User: Which surface of the DUF4440 domain-containing protein does this nanobody cover?

Target: MGEQAVVELVQRWAEVERTGDVDAYGEILDEDFRGIGPVGFVLDGEQWAARHRNGLRNEEFTVSDQRVRTFGDTAIVEAVQRQRTFAMGHESSGSFRVAVVAVRRDSRWVIANVQFSGPLIAPGEKPAFVRTTEG

Starting nanobody: QVQLQESGGGLVQAGGSLRLSCAASGFTFSINSMGWYRQAPGKEREFVAAINRGGTTEYADSVKGRFTISRDNAKNTVYLQMNSLKPEDTAVYYCAALVNYYGMFLFYWGQGTQVTVSS

Predicted structure:
């Protein structure tokens, strides 16, 4: 009940990210949702949804390798997020380690936090932050 | 504070020309793409033109051959040369900037500049 419901919640979130159907976030994200990006910026739920309204498009967006830990009415999910994302003629494809914090409210799980770590790199590959500003 | 500041809007007769400018400031990360969107009263905002850091351009079909986008990367400034203007080009024109934060895209918008094309 608890762990499976949390796994399903994260898969629903991934589907909303893939389709850009931002109206569905109201049932998925907590009112105090925070999304934390790779360089530490913090977006609230409206700002998170605005990315899609502004033309961000995910041709692929999947979440796999979910590992769930439950602490009463709180769950922490660690997973691998894979994406192929487009905005204004740019593609940004790759993977992140993602942490999702879900909380249970009125017998329903909602996402309180998403934190991105990455992008993930292959052994021997240079991290993106060592690339020149021209590349 | 990140800012996008548009200029160059105004009133022009059909067949005329205008040049819009947009200067970006306060960004600590490179801007991957800059461009223009427009919104006429009662309509959804629509894409007009974009240019990336390498100079590759994209245009909406409705403006191809009439509008030219260009970019001065040293100044983080984008320009839109609008020729052969038509009344249907009347709109508020918004500058947009796209930044890639290590795989996550964020959009930044200017306040807009009015372009009015009279017949």

Expert: It covers a patch of strands, loops and helices. The target's stretch from Thr85 to Ser92, including Met88 and His90, meets all three CDR loops. CDR3 also reaches the target's Phe41, Trp48 and Phe116. Residues are numbered sequentially along each chain, without an antibody scheme. All structures and outcomes here are computed, and none is confirmed by experiment.

User: What does Phe107→Leu do in the binder's CDR3?

Expert: It makes a far poorer predicted binder. The parent's ring rests against the target's Asn54, Ala87 and Met88, while the mutant has no reliable pose. Leucine may be too small to span that helix and strand.

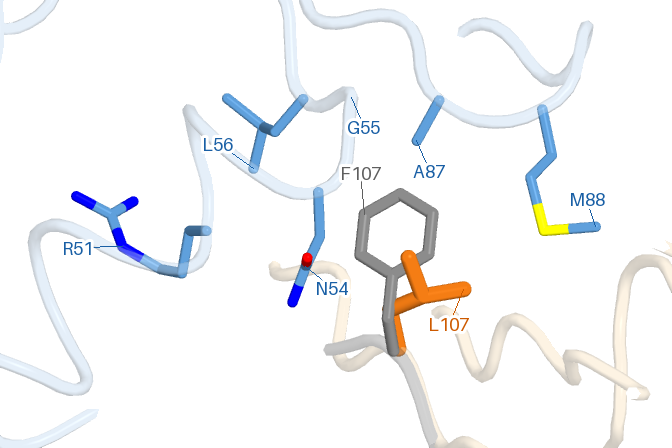
Phe107→Leu, with the old side chain gray, the new one orange and target residues, including Asn54, Ala87 and Met88, blue. The close-ups each come from a single predicted structure, whose polar contacts are dashed; the description keeps to bonds found in a majority of the models.

User: And Tyr102→Phe, in the same loop?

Expert: Predicted binding is about the same, so the parent stays. Tyrosine touches the target's Val39, Pro119 and Phe129, and phenylalanine loses only Pro119. The hydroxyl seems to add little.

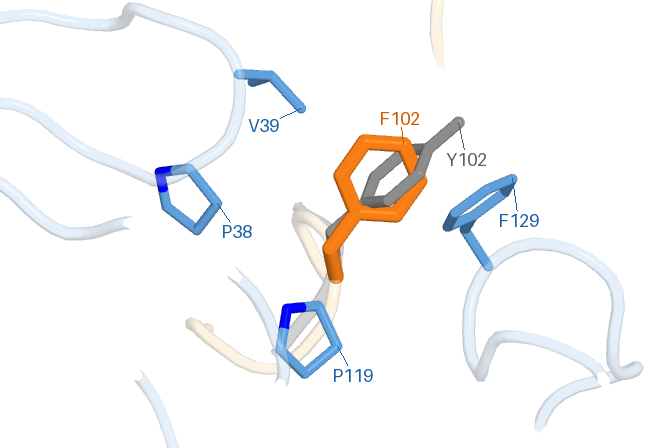
Tyr102→Phe beside target Val39, Pro119 and Phe129.

User: What about Gly35→Glu in CDR1?

Expert: This mutant is a much poorer predicted binder. Glycine only grazes the target's Met88, and the mutant's placement is uncertain. A charged side chain probably fits badly so near that hydrophobic methionine.

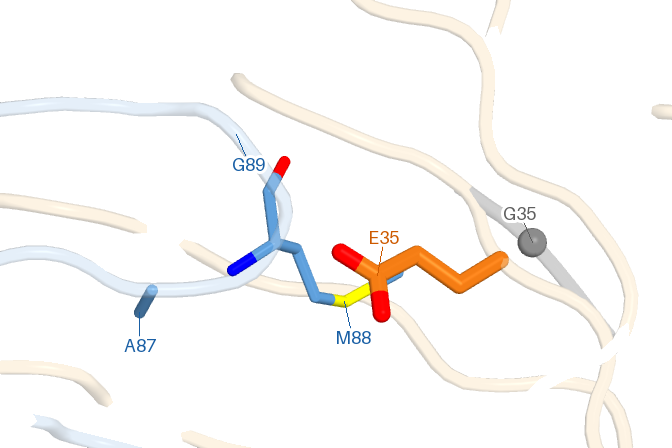
Gly35→Glu, laid onto the parent's pose, near target Ala87, Met88 and Gly89.

User: How does Phe105→Leu + Leu106→Ala fare?

Expert: The pair gives a poorer predicted binder, with no dependable pose. In the parent's CDR3, Phe105 lies along the target's Thr85, Phe86, Ala87, His90 and Ser92, while Leu106 meets its Phe41 and Arg51. Both substitutions remove hydrophobic surface, but their effects cannot be separated.

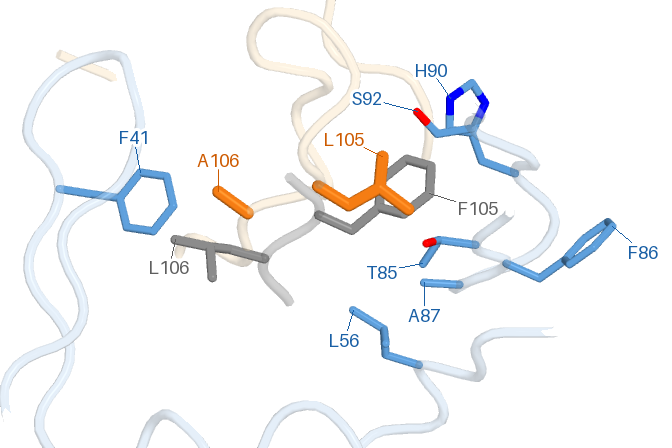
Phe105→Leu + Leu106→Ala with target Phe41, Thr85 and His90.

User: What happens with Gly35→Pro?

Expert: The result is a far poorer predicted binder that cannot be placed with confidence. Proline could crowd the target's Met88 or distort the binder's backbone. Since glutamate also fares badly, this position may need to stay tiny.

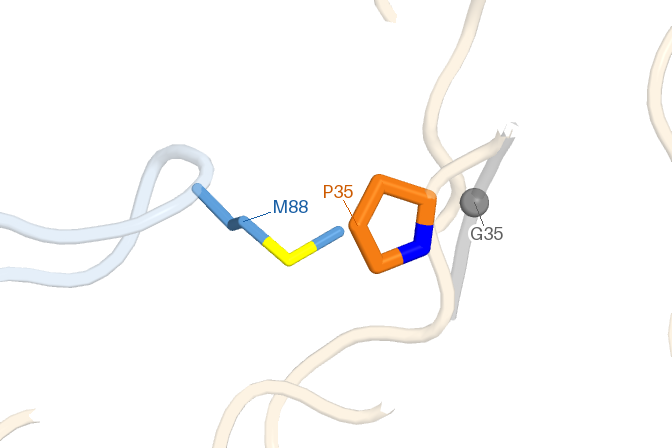
Gly35→Pro, overlaid on the parent's pose, beside target Met88.

User: And Met104→Arg + Phe107→Leu?

Expert: Together they make a much poorer predicted binder, with an unresolved pose. In CDR3, Met104 nestles among the target's Pro38, Phe41, Trp48 and Phe116, an unlikely home for a charge. However, Phe107→Leu is very costly alone, so arginine's share is unknown.

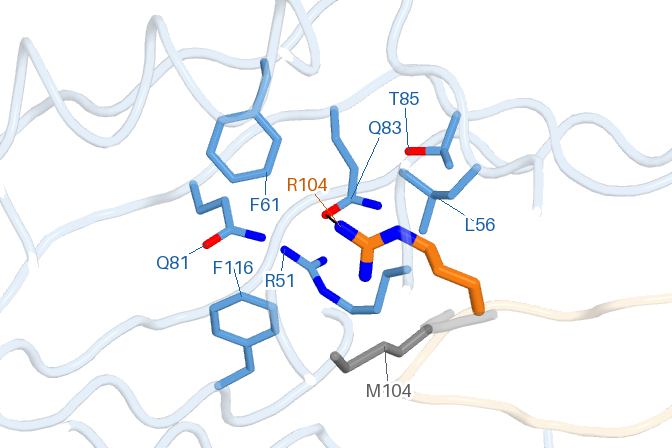
Met104→Arg near target Arg51, Gln83 and Phe116.

User: What does Tyr102→His do?

Expert: Histidine yields a far poorer predicted binder and no trustworthy pose. Given that phenylalanine is tolerated, the target's Val39, Pro119 and Phe129 appear to prefer a larger, less polar ring than histidine's.

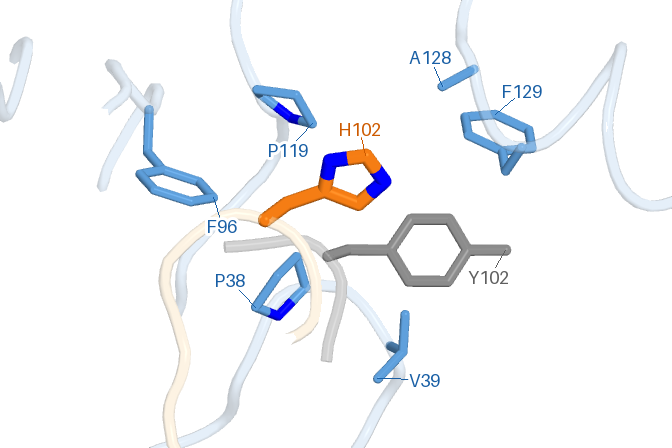
Tyr102→His among target Val39, Pro119 and Phe129.

User: How about Asn52→Tyr in CDR2?

Expert: It is a much poorer predicted binder. Asparagine sits against the target's His90, where a bulky ring may not fit, though the mutant's position is too uncertain to show a clash.

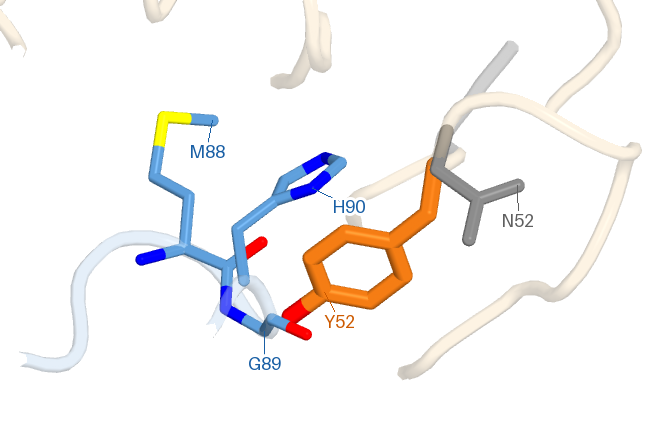
Asn52→Tyr, placed on the parent's pose, near target Met88, Gly89 and His90.

User: What comes of Asn32→Leu + Leu98→Ile?

Expert: A far poorer predicted binder results, without a settled pose. In CDR1, Asn32 touches the target's His90 and hydrogen-bonds to it through the backbone. In CDR3, Leu98 contacts the target's Ala87, Met88 and His90. Lost polarity at one position or altered branching at the other could upset this fit.

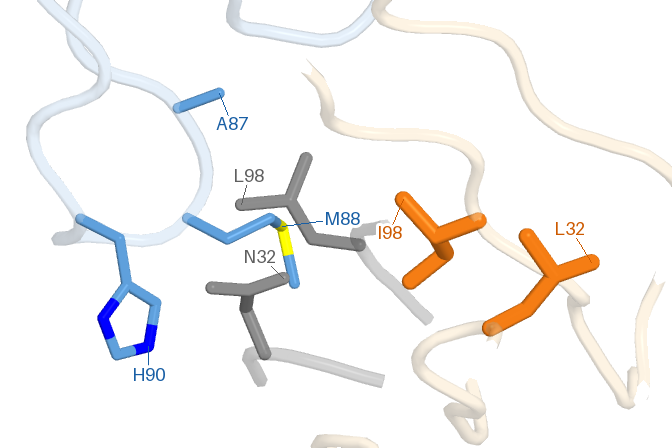
Asn32→Leu + Leu98→Ile around target Ala87, Met88 and His90.

User: And Leu98→Phe + Phe105→Ile?

Expert: That mutant is a much poorer predicted binder, and its contacts are unclear. Both original residues press on the target's Ala87 and His90. Enlarging one and shrinking the other may spoil their shared surface, but neither can be singled out.

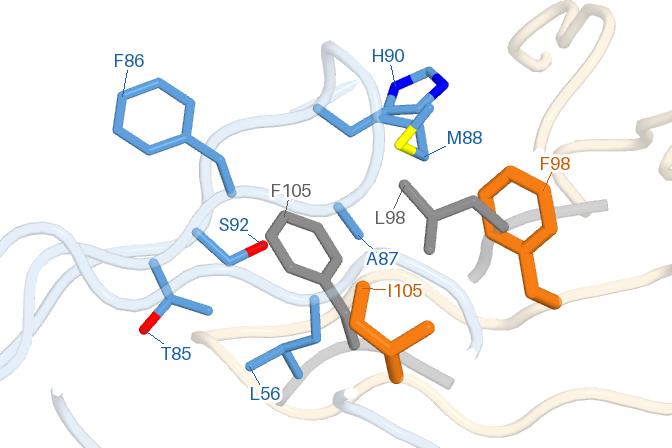
Leu98→Phe + Phe105→Ile along target Thr85, Ala87, Met88 and His90.

User: What about Phe105→Asn + Phe107→Thr?

Expert: These produce a far poorer predicted binder with no convincing pose. The parent's rings cover the target's Thr85 to Met88 between them, and small polar side chains probably cannot replace that packing.

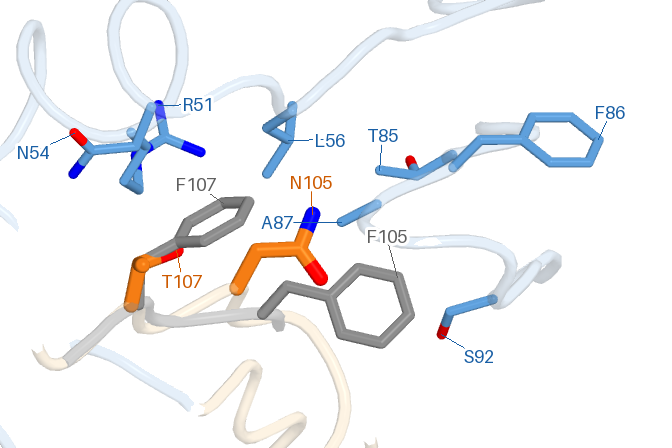
Phe105→Asn + Phe107→Thr, superimposed on the parent's pose, with target Asn54, Thr85 and Ala87.

User: How does Met104→Trp + Phe105→Leu fare?

Expert: It is a better predicted binder and becomes the parent. Trp104 keeps methionine's contacts with the target's Pro38, Phe41, Trp48 and Phe116 and adds Arg51, Gln83 and Phe96. Leu105 retains the target's Thr85, His90 and Ser92 but gives up Phe86 and Ala87. The target's His90 gains a hydrogen bond from the binder's Asn100 and loses the one from the Asn32 backbone. Fuller occupation of the aromatic pocket is a plausible reason, though the gain belongs to the pair.

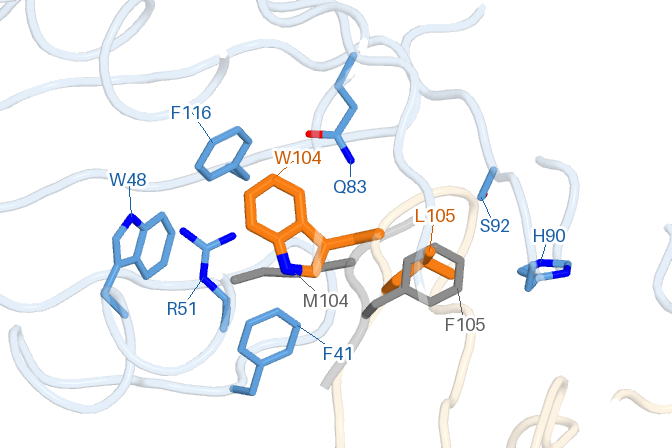
Met104→Trp + Phe105→Leu with target Phe41, Trp48, His90 and Phe116.

User: What does Glu58→His do in CDR2?

Expert: It gives a better predicted binder and is carried forward. Glutamate only brushes the target's Met88 and Gly89, whereas histidine settles against Gly89. A flat ring may suit the exposed backbone there, and removing the negative charge could also help.

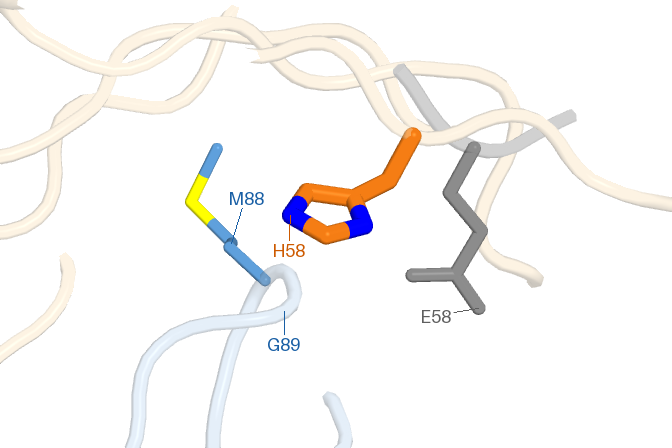
Glu58→His beside target Met88 and Gly89.

User: And Asn32→Pro?

Expert: Proline makes a better predicted binder, which is now the parent. It gives up asparagine's hydrogen bond to the target's His90 but still leans on that residue. The binder's Ser33 gains a hydrogen bond to the target's Met88 backbone, and its Phe107 reaches the target's Arg51. Proline may hold CDR1 in a suitable shape.

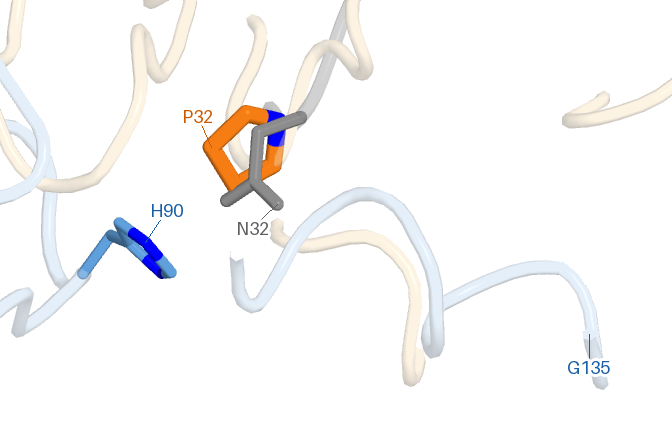
Asn32→Pro with target His90 and Gly135.

User: What does Phe107→Leu do in this parent?

Expert: The mutant is again a far poorer predicted binder. Phenylalanine spans the target's Arg51, Asn54, Leu56, Ala87 and Met88, while leucine reaches only Gly55 and Met88. The binder's His58 loses the target's Gly89, and its Gly103 loses a backbone hydrogen bond to the target's Gln83. New contacts from framework Tyr37 and Arg45 do not compensate, suggesting that the ring helps seat the whole interface.

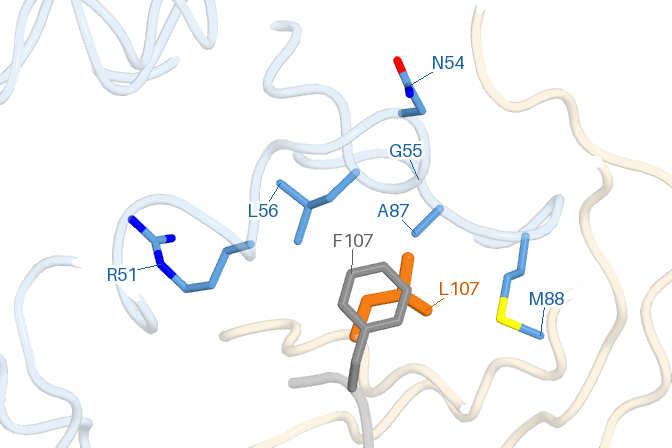
Phe107→Leu among target Arg51, Asn54, Gly55, Leu56 and Met88.

User: How about Trp104→Phe?

Expert: It is a comparable predicted binder, and the parent keeps tryptophan. Phenylalanine loses the target's Phe96 but holds Pro38, Phe41, Trp48, Arg51 and Phe116, so a smaller aromatic ring seems sufficient.

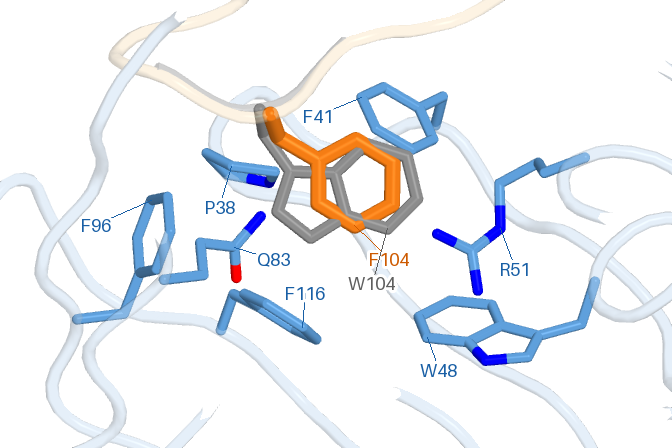
Trp104→Phe amid target Phe41, Trp48, Phe96 and Phe116.

User: And Trp104→Phe + Leu105→Phe?

Expert: This combination is a much poorer predicted binder. Phe104 makes the same contacts as it does alone, which points to Leu105→Phe as the liability in this setting. Phe105 adds the target's Phe86, Ala87 and Glu91 to leucine's contacts, yet the binder's Leu98 loses the target's His90. The ring may displace its neighbor, though the contacts do not fully explain so large a drop.

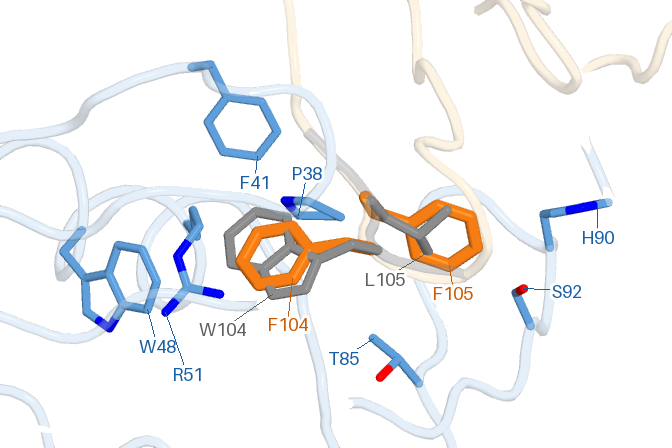
Trp104→Phe + Leu105→Phe with target Phe41, Trp48, Thr85 and His90.

User: Which design is best overall?

Expert: The one carrying Asn32→Pro + Glu58→His + Met104→Trp + Phe105→Leu. It is a far better predicted binder than the starting nanobody, with a confidently modelled interface.

Its sequence: QVQLQESGGGLVQAGGSLRLSCAASGFTFSIPSMGWYRQAPGKEREFVAAINRGGTTHYADSVKGRFTISRDNAKNTVYLQMNSLKPEDTAVYYCAALVNYYGWLLFYWGQGTQVTVSS

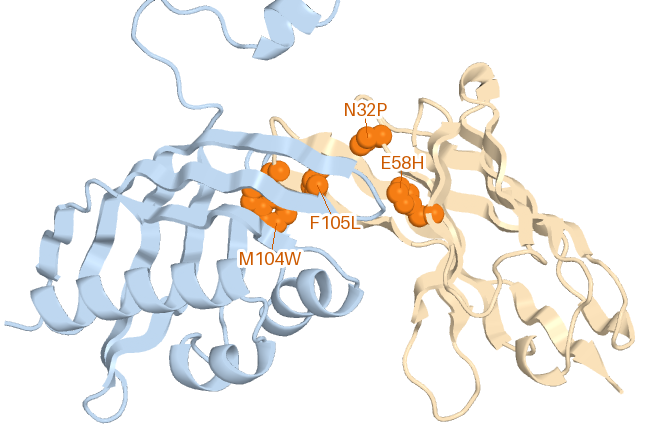
The whole final complex, with the target pale blue, the binder pale orange and side chains that differ from the start as orange spheres.

User: What does this target want from a binder?

Expert: The predictions favor a largely hydrophobic CDR3 carrying the interface. They call for phenylalanine at binder position 107, bridging the target's Asn54 and Met88, and tryptophan or phenylalanine at 104, in the pocket lined by the target's Phe41, Trp48 and Phe116. Leucine at 105 suits either ring, and tyrosine or phenylalanine at 102 covers the target's Val39 and Phe129.

Around the target's Met88 to His90, they favor proline at binder position 32 and histidine at 58, with Gly35, Asn52 and Leu98 retained.

They argue against leucine at 107, histidine at 102, glutamate or proline at 35, tyrosine at 52, and phenylalanine at both 104 and 105. Arginine at 104, alanine at 106 and small polar residues at 105 and 107 also look unfavorable, though that evidence comes only from paired substitutions.